# Nanobody variants against the PH domain of Rho GTPase-activating protein 25

Target, the PH domain of human Rho GTPase-activating protein 25: RPIKMGWLKKQRSIVKNWQQRYFVLRAQQLYYYKDEEDTKPQGCMYLPGCTIKEIATNPEEAGKFVFEIIPASWDQNRMGQDSYVLMASSQAEMEEWVKFLRRVAG

Starting nanobody, numbered sequentially along the chain: QVQLQESGGGLVQAGGSLRLSCTTSGFTIDGYLPSWFRQAPGEEREFVGRIIGNDSSTRYADSVKGRFTISRDNAKNTFYLQMNSLKTEDTAVYYCAALDDEDDTMYWGQGTQVTVSS

The two are predicted to dock like this:
Amino acid sequence: RPIKMGWLKKQRSIVKNWQQRYFVLRAQQLYYYKDEEDTKPQGCMYLPGCTIKEIATNPEEAGKFVFEIIPASWDQNRMGQDSYVLMASSQAEMEEWVKFLRRVAG
Amino acid sequence: QVQLQESGGGLVQAGGSLRLSCTTSGFTIDGYLPSWFRQAPGEEREFVGRIIGNDSSTRYADSVKGRFTISRDNAKNTFYLQMNSLKTEDTAVYYCAALDDEDDTMYWGQGTQVTVSS
């Protein structure tokens, strides 16, 4: 059973624009999909050992609810992106995601 | 059609150096993250290093930090793994890979053997 699921914006690593992705937190893995109905994830991240960092915004970015998931760099046997920069739709949604992600990350 | 092809593998003595190349086709220049992996017989494929942004920021496995360097030449559609101070434990099949930045698909080369003799 998923611990939490929902839409977040994910920042691309090179172009730095934002893409909608459906995220599913299940057990110790965070999966993401292009569409809620997709059965094959675009990527996943093993969370134990990760750092969850809320990103401070300057006055020009007020109202943006950005956090970063930073995997343990020395234990990298994963495929896909090395870190995620994510934006929630509200402060409350960001806090809930961060709470659950930190609990799983340890 | 996206394609990656490694070259430059071979036999080298411990303490020596070797440079691997990965020639790419079918990718946009700034559309992927160049990556290297390796696999020794009987072991799982292991991350070696990656260029993680367009500012040449890089990430390396602890076992190769300070000895291996990844670089790219966009004019040649090629990226490289410079391996210095090689050790017998570096013996493996080396794979280049490209992580598509838009859809996160990982594309793989066929691999090239590197053998480090004592």
């Amino acid at each position: 059973r998923p611990i939490k699921m929902g839409w977040l914006k994910k920042q691309r690593s090179i172009v730095k624009n934002w893409q909608q992705r459906y995220f599913v937190l299940r057990a110790q893995q965070l999966y993401y999909y292009k569409d809620e109905e997709d059965t094959k994830p675009q990527g996943c991240m093993y969370l134990p050992g990760c750092t969850i960092k809320e990103i401070a915004t300057n006055p020009e970015e007020a109202g943006k609810f950005v956090f970063e998931i930073i995997p343990a760099s020395w234990d990298q046997n994963r495929m896909g992106q090395d870190s995620y920069v994510l934006m929630a739709s509200s402060q409350a949604e960001m806090e809930e995601w961060v709470k659950f992600l930190r609990r799983v990350a340890g | 059609q996206v394609q990656l092809q490694e070259s430059g593998g071979g036999l080298v003595q411990a303490g020596g150096s070797l440079r691997l190349s990965c020639t790419t086709s079918g990718f946009t220049i700034d559309g992927y993250l160049p990556s290297w992996f390796r696999q020794a017989p009987g072991e799982e494929r292991e991350f070696v290093g990656r260029i993680i942004g367009n500012d040449s920021s890089t990430r390396y496995a602890d076992s190769v930090k300070g000895r291996f360097t990844i670089s790219r030449d966009n004019a040649k559609n090629t990226f490289y793994l410079q391996m210095n101070s090689l050790k017998t434990e570096d013996t493996a099949v080396y794979y280049c890979a490209a992580l598509d930045d838009e859809d996160d698909t990982m594309y793989w080369g066929q691999g090239t053997q590197v053998t480090v003799s004592s």

All structures and binding outcomes here came from computed predictions, not measurements.

## 1. R59S, L99P and D103N

With R59S in CDR2 and L99P and D103N in CDR3, predicted affinity fell sharply from that of the starting design. Binder Leu99 had rested against target Gly80 and Gln81, binder Asp103 had hydrogen-bonded through its backbone to target Gln42, and binder Arg59 had only grazed target Asp82. The variant could not be placed reliably on the target. Proline may have distorted CDR3, but no edit was isolated, and the start remained the working design.

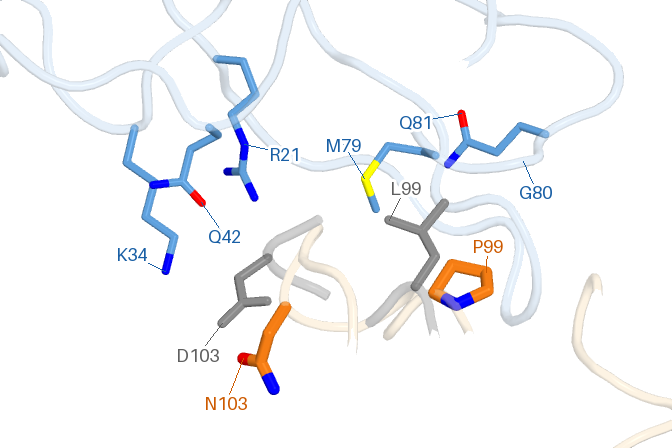
D103N and L99P near target Gln42, Gly80 and Gln81, with old side chains in gray, new ones in orange and target residues in blue. These views use one predicted model apiece and draw its polar contacts as dashes; the text counts only contacts that most of the models share.

## 2. I29M, L99R and D103T

Combining I29M in CDR1 with L99R and D103T in CDR3 greatly increased predicted affinity. Binder Arg99 exchanged leucine's packing for a salt bridge to target Asp82. Binder Thr103 kept the backbone bond to target Gln42, and position 29 still made no lasting contact.

The pose moved, bringing binder Phe47 against target Arg78 and Gly80 and letting binder Arg59 bond to the Gly80 backbone, while binder Asp104 lost its salt bridge to target Lys10. The new charge pair plausibly helped, though its share could not be separated. All three edits entered the working design.

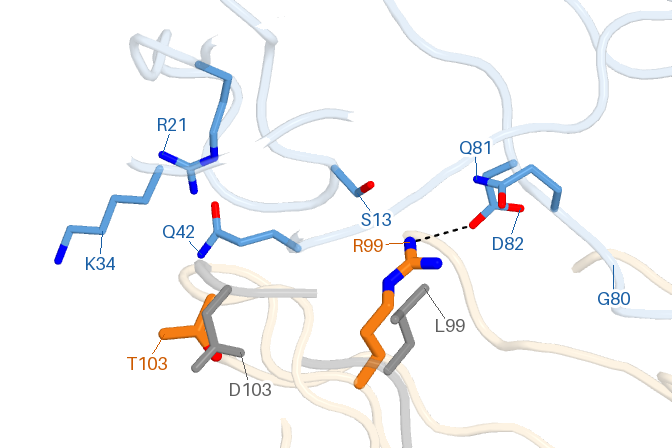
L99R and D103T near target Gln42, Gly80, Gln81 and Asp82.

## 3. P34L

Predicted affinity increased with the CDR1 edit P34L, which was carried forward. Neither proline nor leucine touched the target consistently. Elsewhere, binder Asn54 settled against target Ile14, and binder Arg50 lost a hydrogen bond to the backbone of target Gly80. The benefit was presumably indirect, perhaps through a change in how the binder's loops were supported.

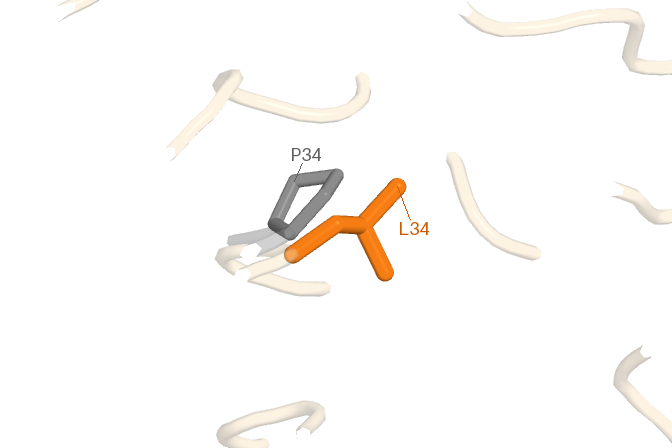
P34L, with no target residue near enough to draw.

## 4. T103D

The CDR3 reversion T103D decreased predicted affinity and was dropped. Both side chains merely brushed target Arg21 and Gln42, but the neighboring binder residue, Asp104, lost its salt bridge to Arg21. Another negative charge in this already acidic loop may have disturbed that pairing.

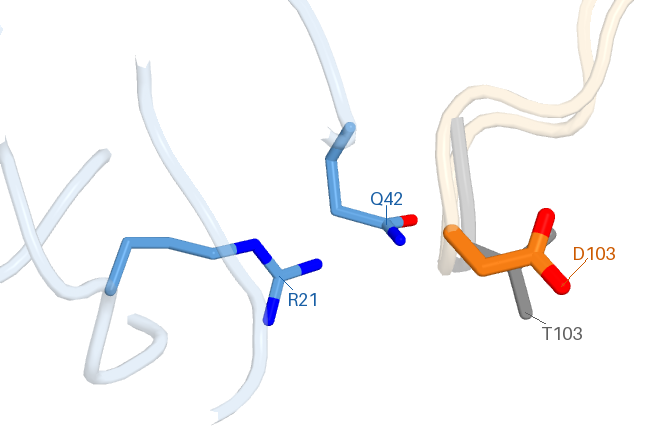
T103D beside target Arg21 and Gln42.

## 5. I52L, E102R and D104R

This variant carried I52L in CDR2 with E102R and D104R in CDR3, and its predicted affinity decreased. Binder Leu52 still lay against target Ile14, but position 102 gave up its packing on target Arg12 and its backbone bonds to target Gln19 and Arg21.

Binder Arg104 kept a hydrogen bond to target Tyr32, yet lost the Arg21 salt bridge and sat near the like charge of target Lys10. Binder Leu33 also came away from target Ser13 and Ile14. Arginines probably suited this basic patch poorly, and none of the edits was kept.

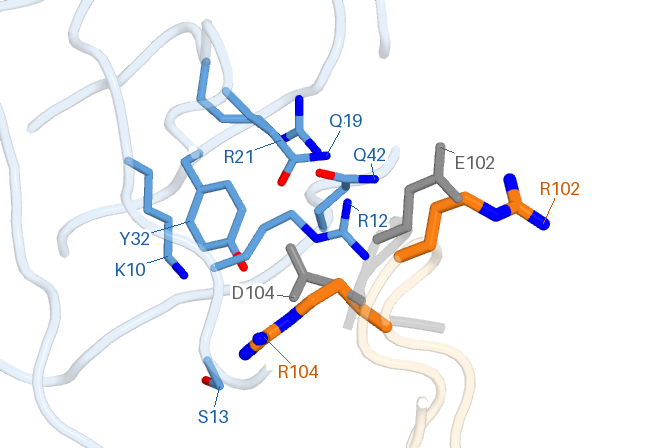
D104R and E102R among target Lys10, Arg12, Gln19, Arg21 and Tyr32.

## 6. T103Y

T103Y in CDR3 lowered predicted affinity, so threonine stayed. Binder Tyr103 gained a backbone hydrogen bond to target Gln42, which threonine had only skimmed. Binder Arg59 gained packing on target Gly80, while binder Phe47 lost it on target Asn77. These mixed changes did not clearly explain the decrease.

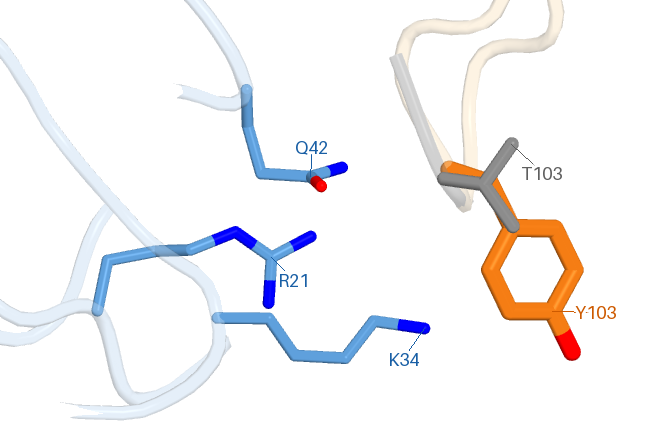
T103Y near target Arg21, Lys34 and Gln42.

## 7. D101L

A large decrease in predicted affinity followed D101L in CDR3. Binder Asp101 had formed a salt bridge with target Arg12 and hydrogen bonds to the backbone of target Ser13, Ile14 and Val15. A carboxylate can accept bonds from several backbone amides at once, whereas leucine's side chain accepts none. That loss probably explained why no dependable binding mode emerged, and the edit was discarded.

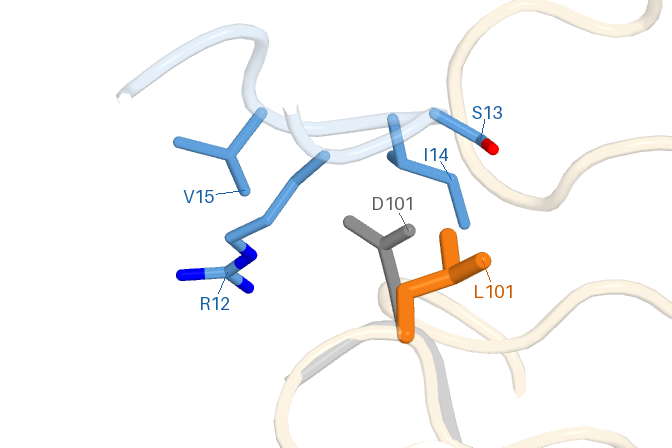
D101L, overlaid on the earlier design's pose, beside target Arg12, Ser13, Ile14 and Val15.

## 8. D101F

At the same position, D101F decreased predicted affinity steeply and was not kept. The modelled complex was too uncertain to assign contacts. A larger hydrophobic surface apparently could not replace aspartate's polar bonds, even with target Ile14 and Val15 nearby.

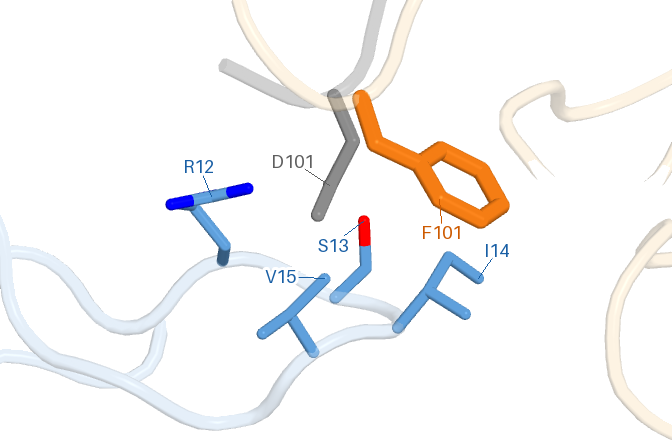
D101F beside target Arg12, Ser13, Ile14 and Val15.

## 9. L33I, R50Q and D101L

Predicted affinity dropped far below the working design's with L33I, R50Q and D101L, one edit in each CDR. Binder Leu33 had nestled against target Ser13 and Ile14, and binder Arg50 had paired with target Asp82. No trustworthy pose was found, and the variant was set aside. Since D101L alone had caused a large decrease, this said little about the other two edits.

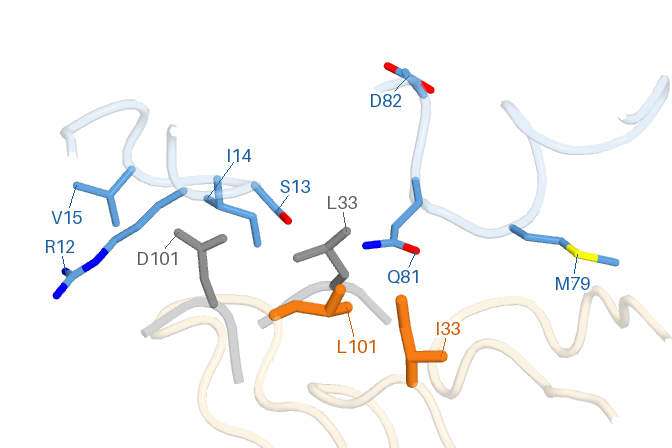
D101L and L33I near target Arg12, Ser13, Ile14 and Val15.

## 10. D30L, R50K and I52R

Together, D30L in CDR1 and R50K and I52R in CDR2 left predicted affinity about unchanged. Binder Lys50 preserved the salt bridge to target Asp82, suggesting that either positive side chain could serve, and position 30 stayed at the fringe of target Ile14.

Binder Arg52 traded packing on Ile14 for a hydrogen bond to the backbone of target Ser13, but approached the positive charge of target Lys16. Binder Thr103 added a backbone bond to target Gln42. Gains and costs may have cancelled, and the edits were not adopted.

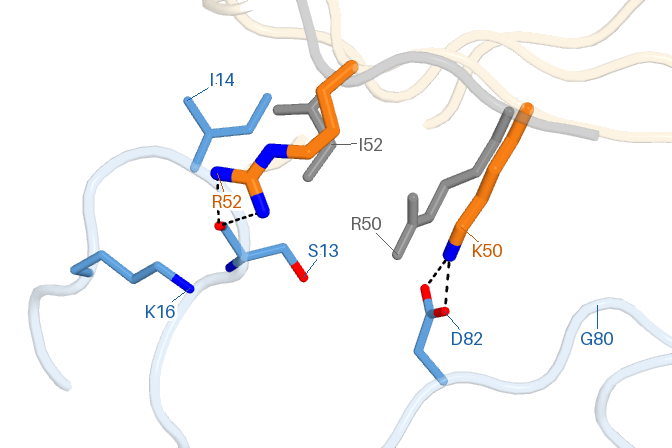
I52R and R50K near target Ser13, Ile14, Lys16 and Asp82.

## 11. R50S, D101G and E102D

R50S in CDR2, with D101G and E102D in CDR3, greatly decreased predicted affinity. The edits removed the side chains that had formed salt bridges with target Asp82 and Arg12, and shortened binder Glu102, which had leaned on Arg12. The variant had no reliable placement and was dropped. Losing both charge pairs was a likely cause.

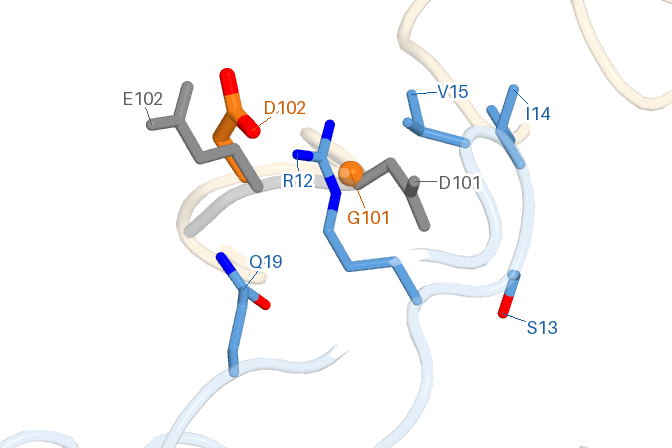
D101G and E102D, overlaid on the earlier design's pose, near target Arg12, Ser13, Ile14 and Gln19.

## 12. D101K

Predicted affinity decreased sharply with the CDR3 charge reversal D101K. No convincing complex was modelled, but lysine would have brought a positive charge toward target Arg12 and could not have accepted hydrogen bonds from the adjoining target loop. The working design retained Asp101.

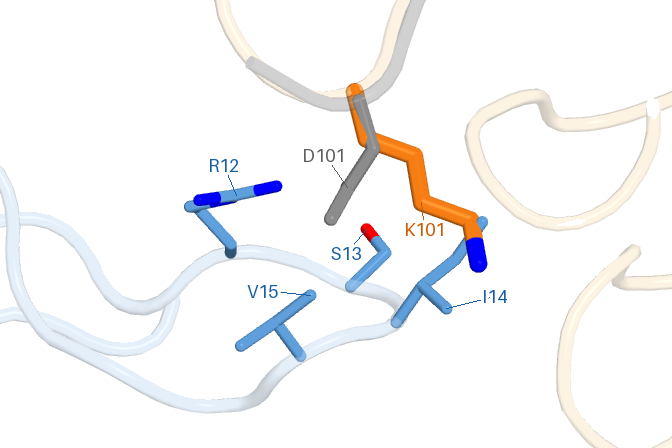
D101K, overlaid on the earlier design's pose, beside target Arg12, Ser13, Ile14 and Val15.

## 13. R50E

The CDR2 edit R50E brought a large decrease in predicted affinity and was rejected. Binder Arg50 had formed a salt bridge with target Asp82, whereas Glu50 held no stable contact, and the pose changed. Loss of that attraction, perhaps with repulsion between the two acids, was the likely reason.

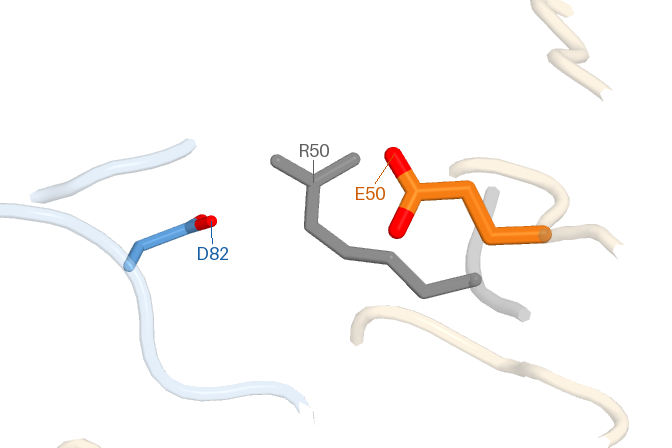
R50E with target Asp82.

## 14. D104T

With D104T in CDR3, predicted affinity fell steeply. Binder Asp104 had made a salt bridge to target Arg21 and had both packed against and hydrogen-bonded to target Tyr32. Thr104 instead rested on target Gly43.

Elsewhere, binder Phe47 and Glu102 gained contacts, while binder Leu33 parted from target Ser13 and binder Asp62 from target Asn77. A neutral side chain apparently could not stand in for the carboxylate, and aspartate was retained.

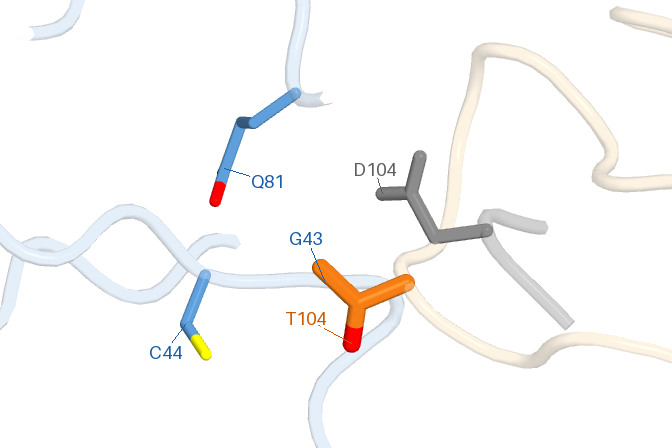
D104T, with the old binder overlaid on the new pose, near target Gly43, Cys44 and Gln81.

## 15. G31A

G31A in CDR1 made no appreciable difference to predicted affinity. Glycine and alanine each made only glancing contact with target Ile14, so the added methyl group seemed tolerated without being useful. The working design kept glycine.

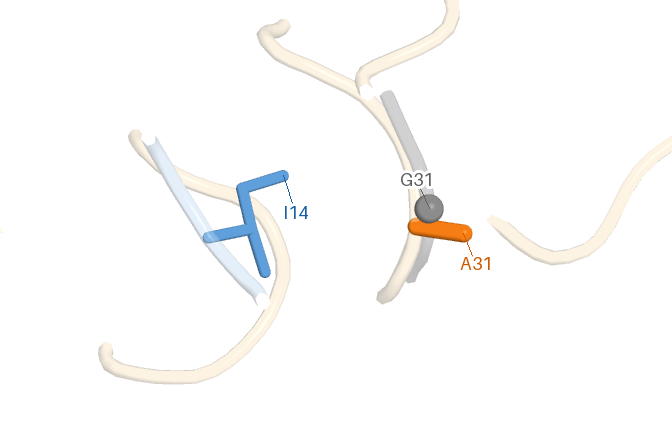
G31A beside target Ile14.

## 16. I52N

The CDR2 edit I52N increased predicted affinity and joined the working design. Binder Ile52 had packed against target Ile14, whereas Asn52 only grazed target Ser13 and Ile14, so local contacts did not explain the gain.

The binder also repositioned. Its framework residue Phe37 now met target Arg78 and Met79, and its Phe47 met target Trp74. Hydrogen bonds from binder Phe47, Arg59 and Asp62 to the same target loop were lost. The new aromatic packing may have outweighed those losses.

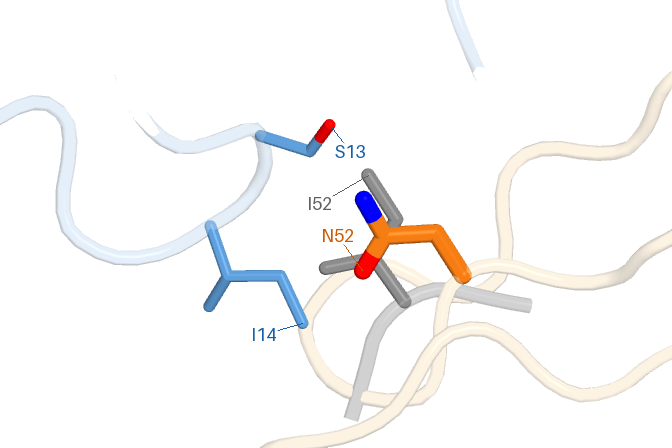
I52N beside target Ser13 and Ile14.

## 17. R99H, E102Q and D104I

Three CDR3 edits, R99H, E102Q and D104I, greatly decreased predicted affinity. In the working design, binder Arg99 had hydrogen-bonded to target Tyr32 and the backbone of target Gln42 and Met79, and had lain against target Gln81. In the variant's altered pose, His99 scarcely reached target Ile14.

Binder Gln102 still contacted target Arg12 and Gln19. Binder Ile104 packed against target Gln42 and bonded to it backbone to backbone, but lost aspartate's links to target Arg21 and Tyr32. The changes at 99 and 104 probably mattered most, though neither was isolated here. No edit was kept.

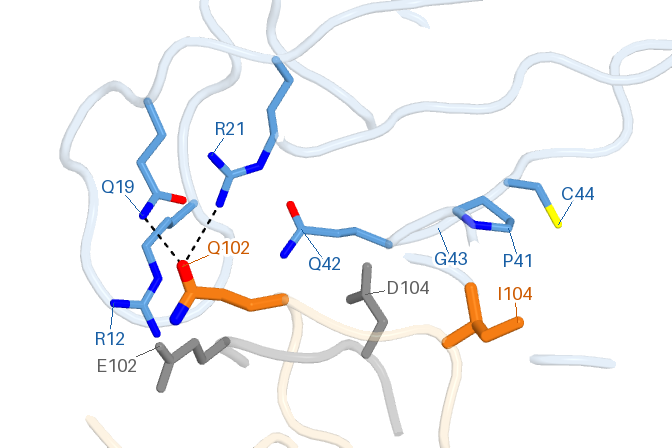
E102Q and D104I, with the old binder overlaid on the new pose, near target Arg12, Gln19, Arg21 and Gln42.

## 18. T103D

When T103D was made in the working design carrying Asn52, predicted affinity decreased sharply, and the edit was again dropped. Binder Thr103 had made a backbone hydrogen bond to target Lys34, while Asp103 only brushed target Arg21, Lys34 and Gln42. Despite the nearby positive charges, it formed no salt bridge. As before, an extra acid may have unsettled CDR3.

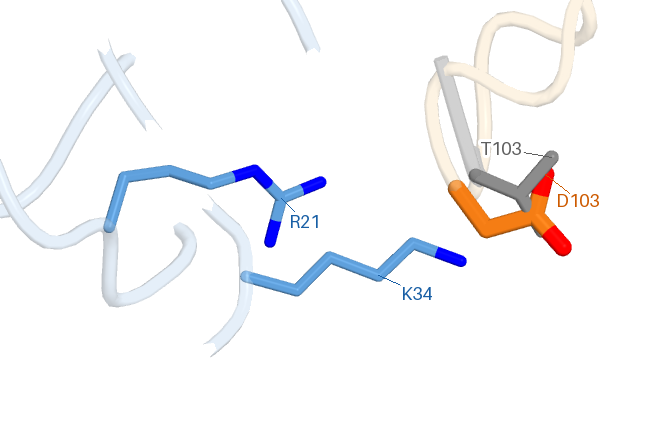
T103D near target Arg21 and Lys34.

## The resulting design

The best design overall was variant 16, which carried I29M, P34L, I52N, L99R and D103T. Its predicted affinity was far above that of the start, and its interface was modelled with confidence.

Final sequence: QVQLQESGGGLVQAGGSLRLSCTTSGFTMDGYLLSWFRQAPGEEREFVGRINGNDSSTRYADSVKGRFTISRDNAKNTFYLQMNSLKTEDTAVYYCAARDDETDTMYWGQGTQVTVSS

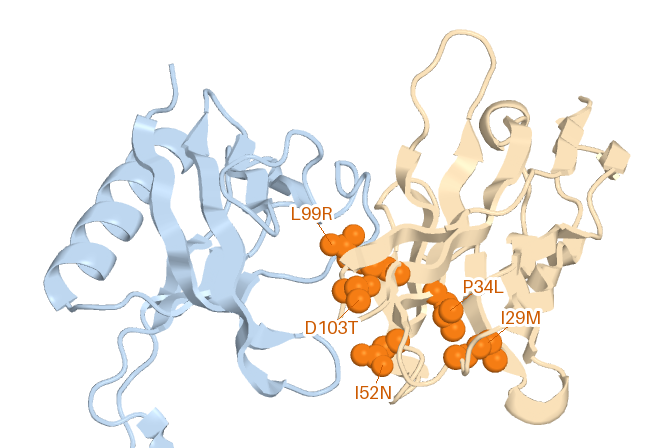
The whole final complex, with the target in pale blue, the binder in pale orange and side chains that differ from the start as orange spheres.

## What the predictions favored

The predictions favored precisely placed acids in CDR3. Binder Asp101 engaged target Arg12 and the backbone from Ser13 to Val15, while binder Asp104 engaged target Arg21 and Tyr32. Every variant that replaced either lost predicted affinity. Binder Glu102 packed against Arg12 but was never edited alone, and at 103 threonine was preferred to aspartate or tyrosine.

Opposite target Asp82, they favored a positive side chain at binder position 50, either arginine or apparently lysine. Binder Arg99 ended as a hydrogen-bonding hub, although it was only tested alongside other edits.

Hydrophobic packing completed the modelled interface, with binder Leu33 on target Ile14 and binder Phe37, Phe47 and Met106 on the target loop from Trp74 to Gly80. Binder Leu34 and Asn52 were each favored despite little or no direct contact, probably through effects on loop shape or pose.

The predictions disfavored hydrophobic or positive residues at binder position 101, loss of the carboxylate at 104, and an acid at 50 or 103.